# Substitutions in a nanobody against a pyridoxamine 5'-phosphate oxidase domain protein

The starting design is a 120-residue nanobody modelled against a pyridoxamine 5'-phosphate oxidase N-terminal domain-containing protein from Actinomycetes.

Target: MSRHGLDWDDPRLDGFWSQRRYATVTTLRRDGRPHTVPVAPVVDRTGRRVLILAAGSSQKVRNVEAAGGEARVTVCEIDGRHWVTVEGRAHVVRDPAVVADAERRYAERFRQPRVNPERVIVVVDVDRLLGTLGER

Starting nanobody: EVQLVESGGGLVQPGGSLRLSCAASGFSIIFVNMAWFRQAPGKEREFVAESRSFGGTNYGASVVGRFTMSRDDSKNTVYLQMNSLRAEDTAVYYCAAGYRSGGRSIFKYWGQGTLVTVSS

In silico complex, binder last:
């Protein structure tokens, strides 16, 4: 039970997730040690998922794949005293059509991503939202 | 605005086939779990099929082997191909969209339904 639980229907999330902003993702290595790196997340509210563009050879991808589709991850996005953390389970999607759609969504929130032929998508199935978004 | 609009219902003889469509707007189906449910008059709503994004397709016991659910991401549409129809398949068919949480499928968005009548 958390004092910082957020409802997916909170209207302040529209503004928060439409603004261009980096987050951190934390994944777990095989030995349980955390690995935290910056990412540019894209949120699919209808599916309650977070999409992370990543190189297929990256440590975060290796961590997620090593956990067999049940990788525990967190994604924390901060804007001053406001923040949203996603807690969920992640897997990797390599299907080029899915990668292309995620790249288009990335370009809508950020800018056109660099060409990267090894790009994959880390897909986070969100279990919980936490955070503080200030006064409504 | 999330909207789901079913179409393709109608009157069909036993043993016949129909294909239902569900057009989604206001969201992309690519990262969303999609499903079909049905409700016959006087009965509880019944699970028919689910297509999980990046997962398999699951069917209700009463329709497995006869119905096939599919997606066309480019048209943002899901389909239900219904073969070997029986009188018991008569129902209003609903399209639903949602996600998984805690190992369960949760469907938050629903269409208005399309009527399928199977009779001689």
């Amino acid at each position: 039970m958390s004092r910082h639980g957020l409802d997916w229907d909170d209207p302040r999330l529209d503004g928060f997730w439409s603004q261009r902003r980096y987050a951190t993702v934390t994944t777990l290595r095989r030995d349980g040690r955390p690995h935290t790196v910056p990412v540019a997340p894209v949120v699919d509210r209808t599916g309650r998922r977070v999409l992370i563009l990543a190189a297929g050879s990256s440590q975060k991808v290796r961590n997620v794949e090593a956990a067999g589709g049940e990788a525990r991850v967190t994604v924390c996005e901060i804007d001053g005293r406001h923040w949203v953390t996603v807690e969920g389970r992640a897997h990797v999607v390599r299907d080029p059509a899915v990668v292309a759609d995620a790249e288009r969504r990335y370009a809508e929130r950020f800018r056109q991503p660099r060409v990267n032929p090894e790009r994959v998508i880390v897909v986070v199935d969100v279990d919980r939202l936490l955070g503080t978004l200030g006064e409504r | 605005e999330v909207q789901l609009v079913e179409s393709g219902g109608g009157l069909v003889q036993p043993g016949g086939s129909l294909r239902l469509s569900c057009a989604a707007s206001g969201f992309s189906i690519i990262f969303v779990n999609m499903a079909w449910f049905r409700q016959a008059p006087g009965k509880e709503r019944e699970f028919v099929a689910e297509s999980r994004s990046f997962g398999g397709t699951n069917y209700g016991a009463s329709v497995v082997g006869r119905f096939t659910m599919s997606r066309d991401d480019s048209k943002n549409t899901v389909y239900l191909q219904m073969n070997s129809l029986r009188a018991e398949d008569t129902a209003v068919y609903y399209c639903a969209a949602g996600y998984r949480s805690g190992g369960r499928s949760i469907f938050k968005y629903w269409g208005q339904g399309t009527l399928v009548t199977v009779s001689s």

Numbering runs sequentially along each chain, without an antibody scheme. All structures and binding outcomes are computational estimates, and none has been measured.

In the nanobody's first binding loop, CDR1, Ile30 rests against target helix residues Val98 and Asp101, while Phe31 lies between that helix and neighbouring strands. From CDR2, Ser53 hydrogen-bonds to target Arg49 and Phe54 covers a largely nonpolar patch. The binder's Phe27 and Val32, with Tyr99 and Tyr109 from CDR3, gather around the target's Thr46–Gly47 loop.

Each step alters the baseline, the best nanobody so far, and is compared with it.

## Phe54Ser + Tyr99Leu

Problem: Where does Phe54Ser + Tyr99Leu stand relative to the baseline in predicted binding?

Solution: Far behind. Binder Phe54 covers target His91, Val93, Val98 and Val123, while binder Tyr99 lies against target Gly47 and hydrogen-bonds to Arg48. The variant cannot be placed reliably. Losing aromatic surface is a plausible cause, though neither substitution is isolated.

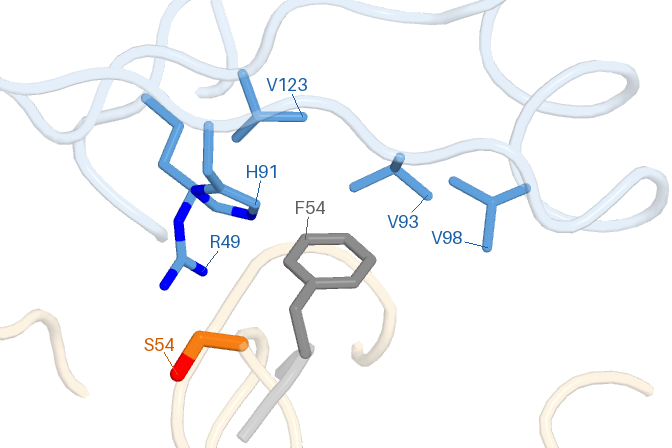
Phe54Ser, overlaid on the earlier pose, with the old side chain gray, the new one orange and target Arg49, His91, Val93, Val98 and Val123 blue. Throughout, dashed lines are the polar contacts of just the one model drawn; the text follows the consensus of the predictions, so the two can differ.

## Ile30His

Problem: If Ile30His is introduced, what is expected to happen to binding?

Solution: Predicted binding decreases sharply. The isoleucine leans on target Val98 and Asp101; with histidine, no dependable pose emerges. A polar ring probably suits this helix surface less than a branched hydrocarbon.

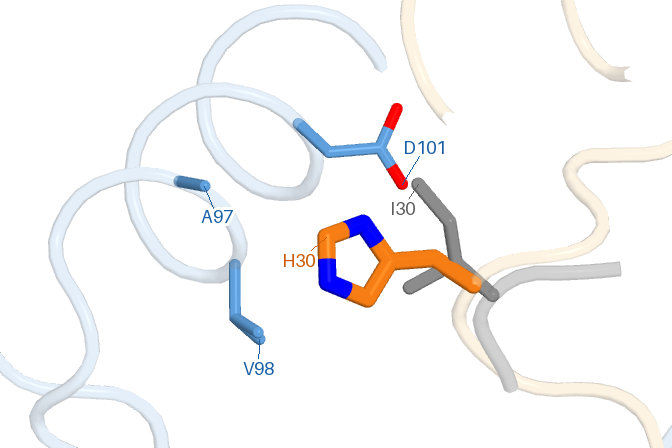
Ile30His beside target Ala97, Val98 and Asp101.

## Ser53Leu

Problem: Is Ser53Leu tolerated without loss of predicted affinity?

Solution: No, computed affinity is lost. Leucine adds bulk and lacks the hydroxyl with which serine can hydrogen-bond to target Arg49. Either could matter, but the variant's placement is uncertain.

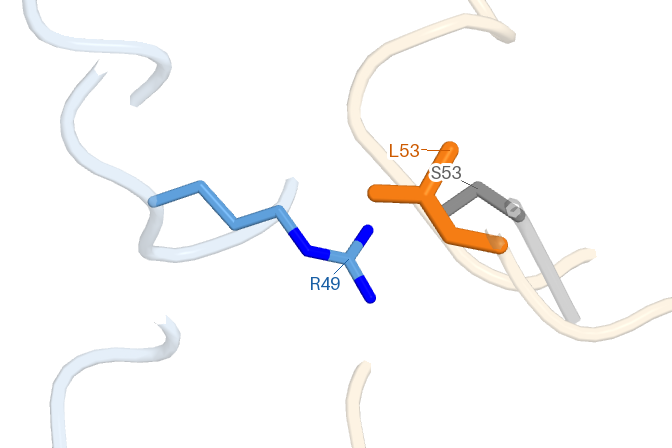
Ser53Leu, overlaid on the earlier pose, beside target Arg49.

## Ile30Leu + Ser101Ala

Problem: What is the predicted binding consequence of Ile30Leu + Ser101Ala?

Solution: Decline. Binder Ile30 touches the target helix, whereas Ser101 in CDR3 has no steady partner. This suggests that isoleucine's shape matters, although the substitutions come together and leave no trustworthy pose.

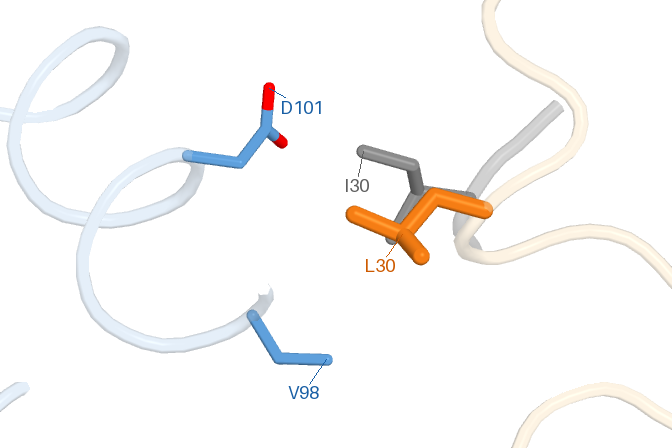
Ile30Leu beside target Val98 and Asp101.

## Ser28Gly + Tyr109Phe

Problem: Is modelled binding diminished in the Ser28Gly + Tyr109Phe variant?

Solution: No, it is predicted to be about the same, and the baseline stays. CDR1 position 28 only grazes the target with either residue. Binder Phe109 keeps tyrosine's contact with target Thr46, so the hydroxyl appears dispensable.

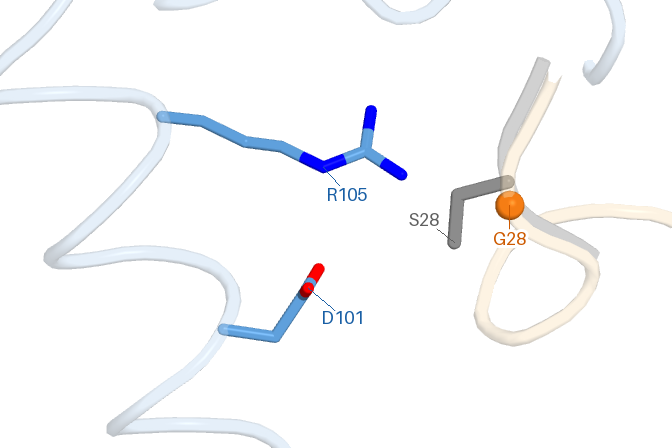
Ser28Gly near target Asp101 and Arg105.

## Gly102Glu

Problem: Where does Gly102Glu stand against the baseline in predicted binding?

Solution: Far ahead, and it becomes the baseline. The CDR3 glycine only brushes target Asp127, while glutamate settles against that strand residue and forms a backbone hydrogen bond. Both side chains are acidic, so the benefit here may come from packing and a less flexible loop.

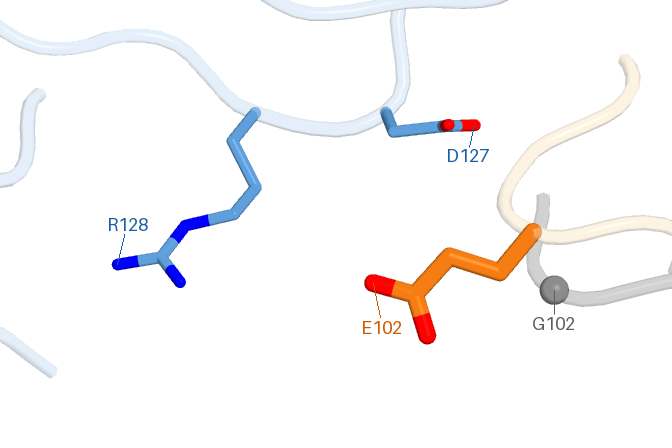
Gly102Glu beside target Asp127 and Arg128.

## Lys108Leu

Problem: What should happen to binding on introducing Lys108Leu?

Solution: Predicted binding falls steeply. This CDR3 lysine sits near target Arg48, a like charge, yet replacing it leaves no reliable pose. That contact does not explain the loss. The lysine's salt bridge to target Asp9 in the starting model may be a clue.

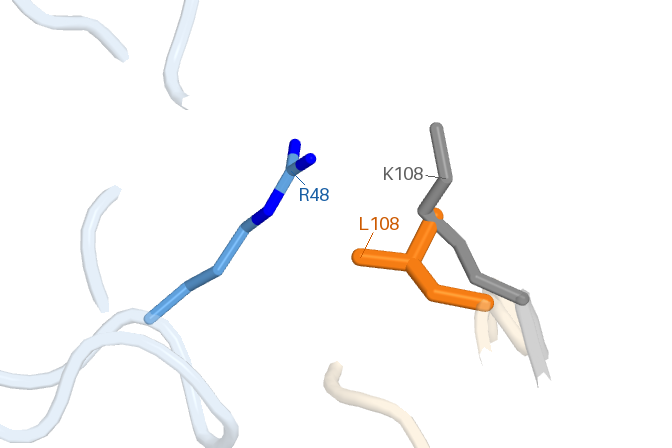
Lys108Leu near target Arg48.

## Phe31Ala

Problem: Is Phe31Ala tolerated without loss of modelled affinity?

Solution: No, predicted affinity drops. The phenylalanine contacts target Asp44, Leu51, Val98 and Arg105; alanine retains only Val98 and the backbone hydrogen bond to target Arg49. The nanobody shifts, gaining a salt bridge from its Arg100 to target Glu70 while its Val32 leaves the target loop. The ring seems to anchor the pose.

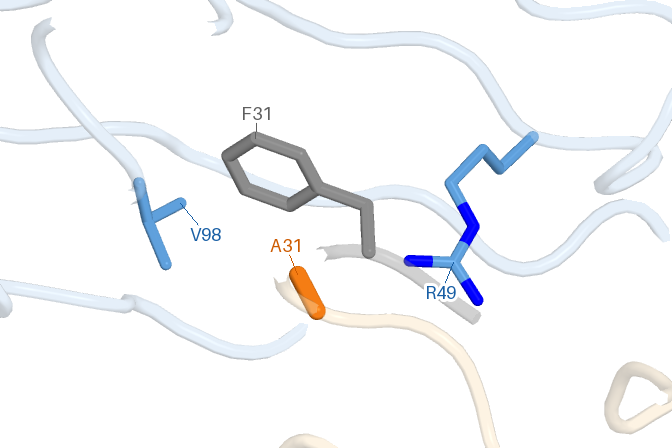
Phe31Ala near target Arg49 and Val98, with the old binder overlaid on the new pose.

## Asn33Asp + Tyr99Gln

Problem: What word describes the expected effect of Asn33Asp + Tyr99Gln on binding?

Solution: Decline, and a large one. In the baseline, CDR1 Asn33 hydrogen-bonds to target Arg49, and binder Tyr99 lies along target Gly47 and Arg48. The variant has no convincing placement. Both replacements tried for Tyr99 remove its ring and fare badly, but neither is tested alone.

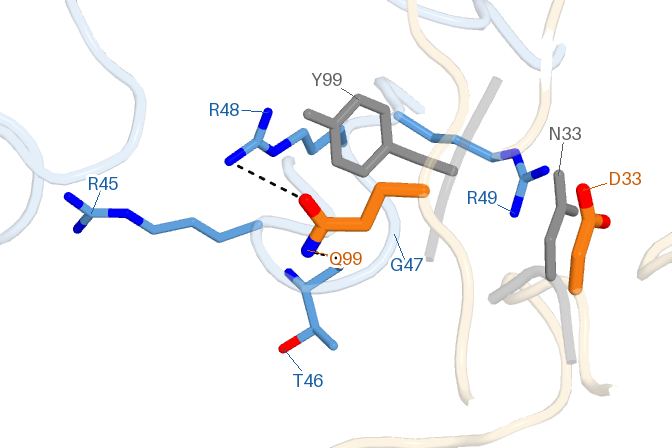
Asn33Asp + Tyr99Gln beside target Arg45, Thr46, Gly47, Arg48 and Arg49.

## Ser101Ala + Glu102Gly

Problem: Is predicted binding diminished by Ser101Ala + Glu102Gly?

Solution: Yes, greatly. Neither new residue holds a steady contact, and the packing and backbone hydrogen bond with target Asp127 disappear. Since Gly102Glu alone gives a large gain, its reversal probably explains much of this loss.

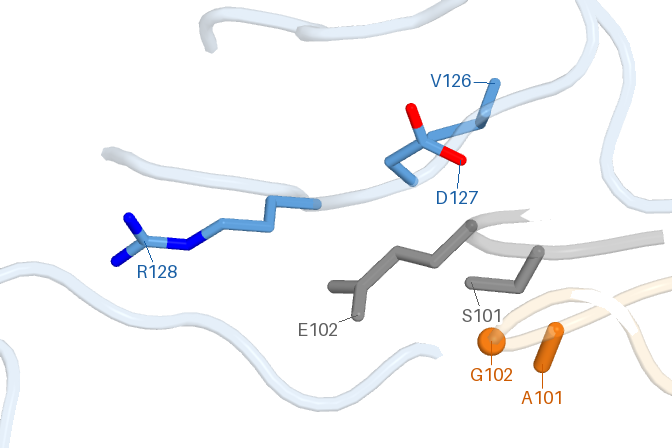
Ser101Ala + Glu102Gly near target Val126, Asp127 and Arg128.

## Phe27Leu + Phe31Val

Problem: How does Phe27Leu + Phe31Val compare with the baseline in computed binding?

Solution: It falls far behind. Binder Leu27 still touches target Thr46. Binder Val31 keeps the backbone hydrogen bond to target Arg49 but loses the ring's packing, and neighbouring Val32 again leaves the target loop. This echoes Phe31Ala, although Phe27Leu may add to the damage.

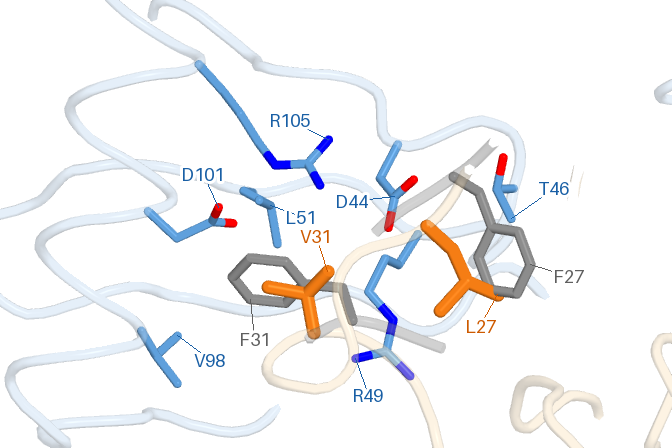
Phe27Leu + Phe31Val among target Asp44, Thr46, Arg49, Leu51 and Val98.

## Gly98Tyr

Problem: If Gly98Tyr is introduced, what happens to modelled binding?

Solution: It decreases sharply. This CDR3 glycine skims target Thr46 and Gly47, while tyrosine finds no steady partner. The contacts explain little; perhaps the loop needs glycine's small size or backbone freedom.

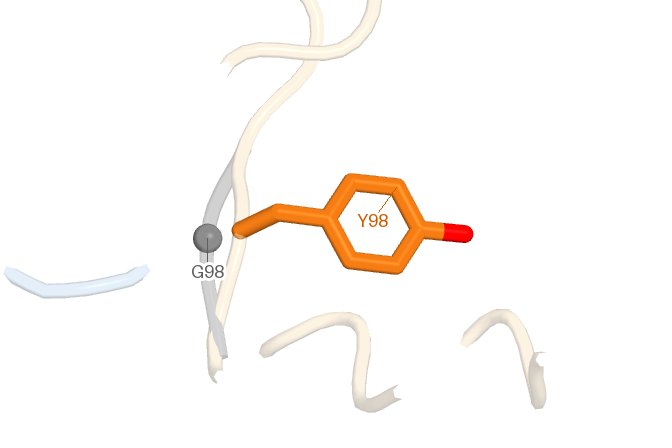
Gly98Tyr, with no target residue close enough to be drawn.

## Ser101Pro

Problem: Is Ser101Pro tolerated without loss of predicted affinity?

Solution: Yes, predicted affinity even improves, and Ser101Pro joins Gly102Glu in the baseline. Like serine, proline only brushes the target. However, binder Arg100 gains a backbone hydrogen bond to target Arg89, and binder Phe31 reaches target Val123. Proline may stiffen CDR3 in a useful shape.

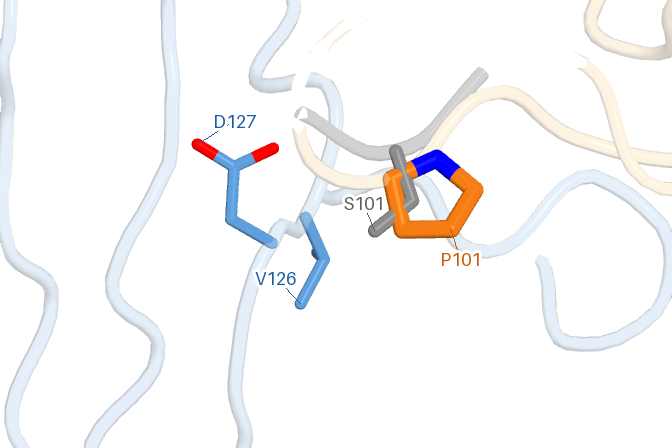
Ser101Pro near target Val126 and Asp127.

## Ser28Glu + Phe54Trp

Problem: What does Ser28Glu + Phe54Trp do to computed binding?

Solution: Decline, by a wide margin. Binder Glu28 forms salt bridges with target Arg104 and Arg105, and binder Trp54 covers the old patch while hydrogen-bonding to target His91. Yet binder Glu28 and Glu102 now sit near like charges, target Asp101 and Asp127 respectively, and binder Phe31 loses target Val123. Repulsion or crowding may outweigh the new contacts, with neither substitution singled out.

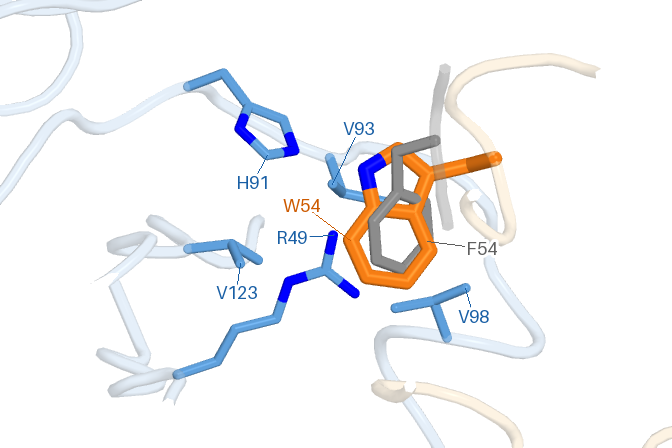
Phe54Trp beside target Arg49, His91, Val93, Val98 and Val123.

## Ile29Thr + Phe31Trp

Problem: Is predicted binding diminished in the Ile29Thr + Phe31Trp variant?

Solution: No, it is enhanced in the model, and both substitutions are kept. CDR1 position 29 has no steady contact before or after. Binder Trp31 keeps target Asp44, Arg49, Leu51 and Val98 as partners, trades Arg105 and Val123 for Asp101 and Ala102, and hydrogen-bonds to Asp101. Its larger ring and NH donor plausibly drive the gain, though Ile29Thr may contribute.

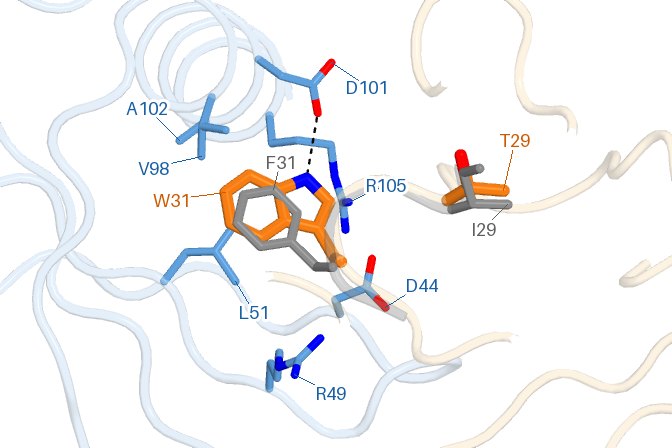
Ile29Thr + Phe31Trp among target Asp44, Arg49, Leu51, Val98, Asp101, Ala102 and Arg105.

## Ile29Thr + Phe31Trp + Ser101Pro + Gly102Glu

The best design carries these substitutions. It is predicted to bind far better than the start, with a confidently modelled interface in which its Glu102 also forms a salt bridge with target Arg128.

Final nanobody: EVQLVESGGGLVQPGGSLRLSCAASGFSTIWVNMAWFRQAPGKEREFVAESRSFGGTNYGASVVGRFTMSRDDSKNTVYLQMNSLRAEDTAVYYCAAGYRPEGRSIFKYWGQGTLVTVSS

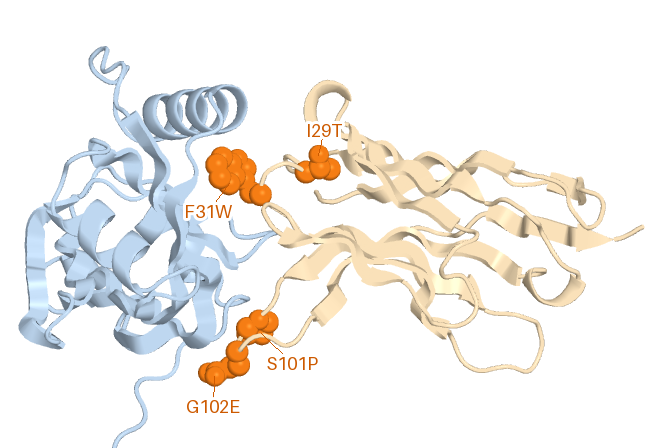
The final complex, with the target pale blue, the binder pale orange and side chains that differ from the start as orange spheres.

The predictions favor a large aromatic at binder position 31, between the target's helix and strands, with isoleucine beside it at 30. They favor small polar residues at 53 and possibly 33 facing target Arg49. Paired substitutions also support keeping binder Phe54 on the valine-rich patch and Tyr99 along target Arg48. In CDR3, they favor Gly98, Pro101 and Lys108, with Glu102 against target Asp127 and Arg128.

They disfavor shrinking binder position 31, adding bulk at 53 or 98, and returning 102 to glycine. Neither an added salt bridge nor the removal of an apparent charge clash guarantees better predicted binding.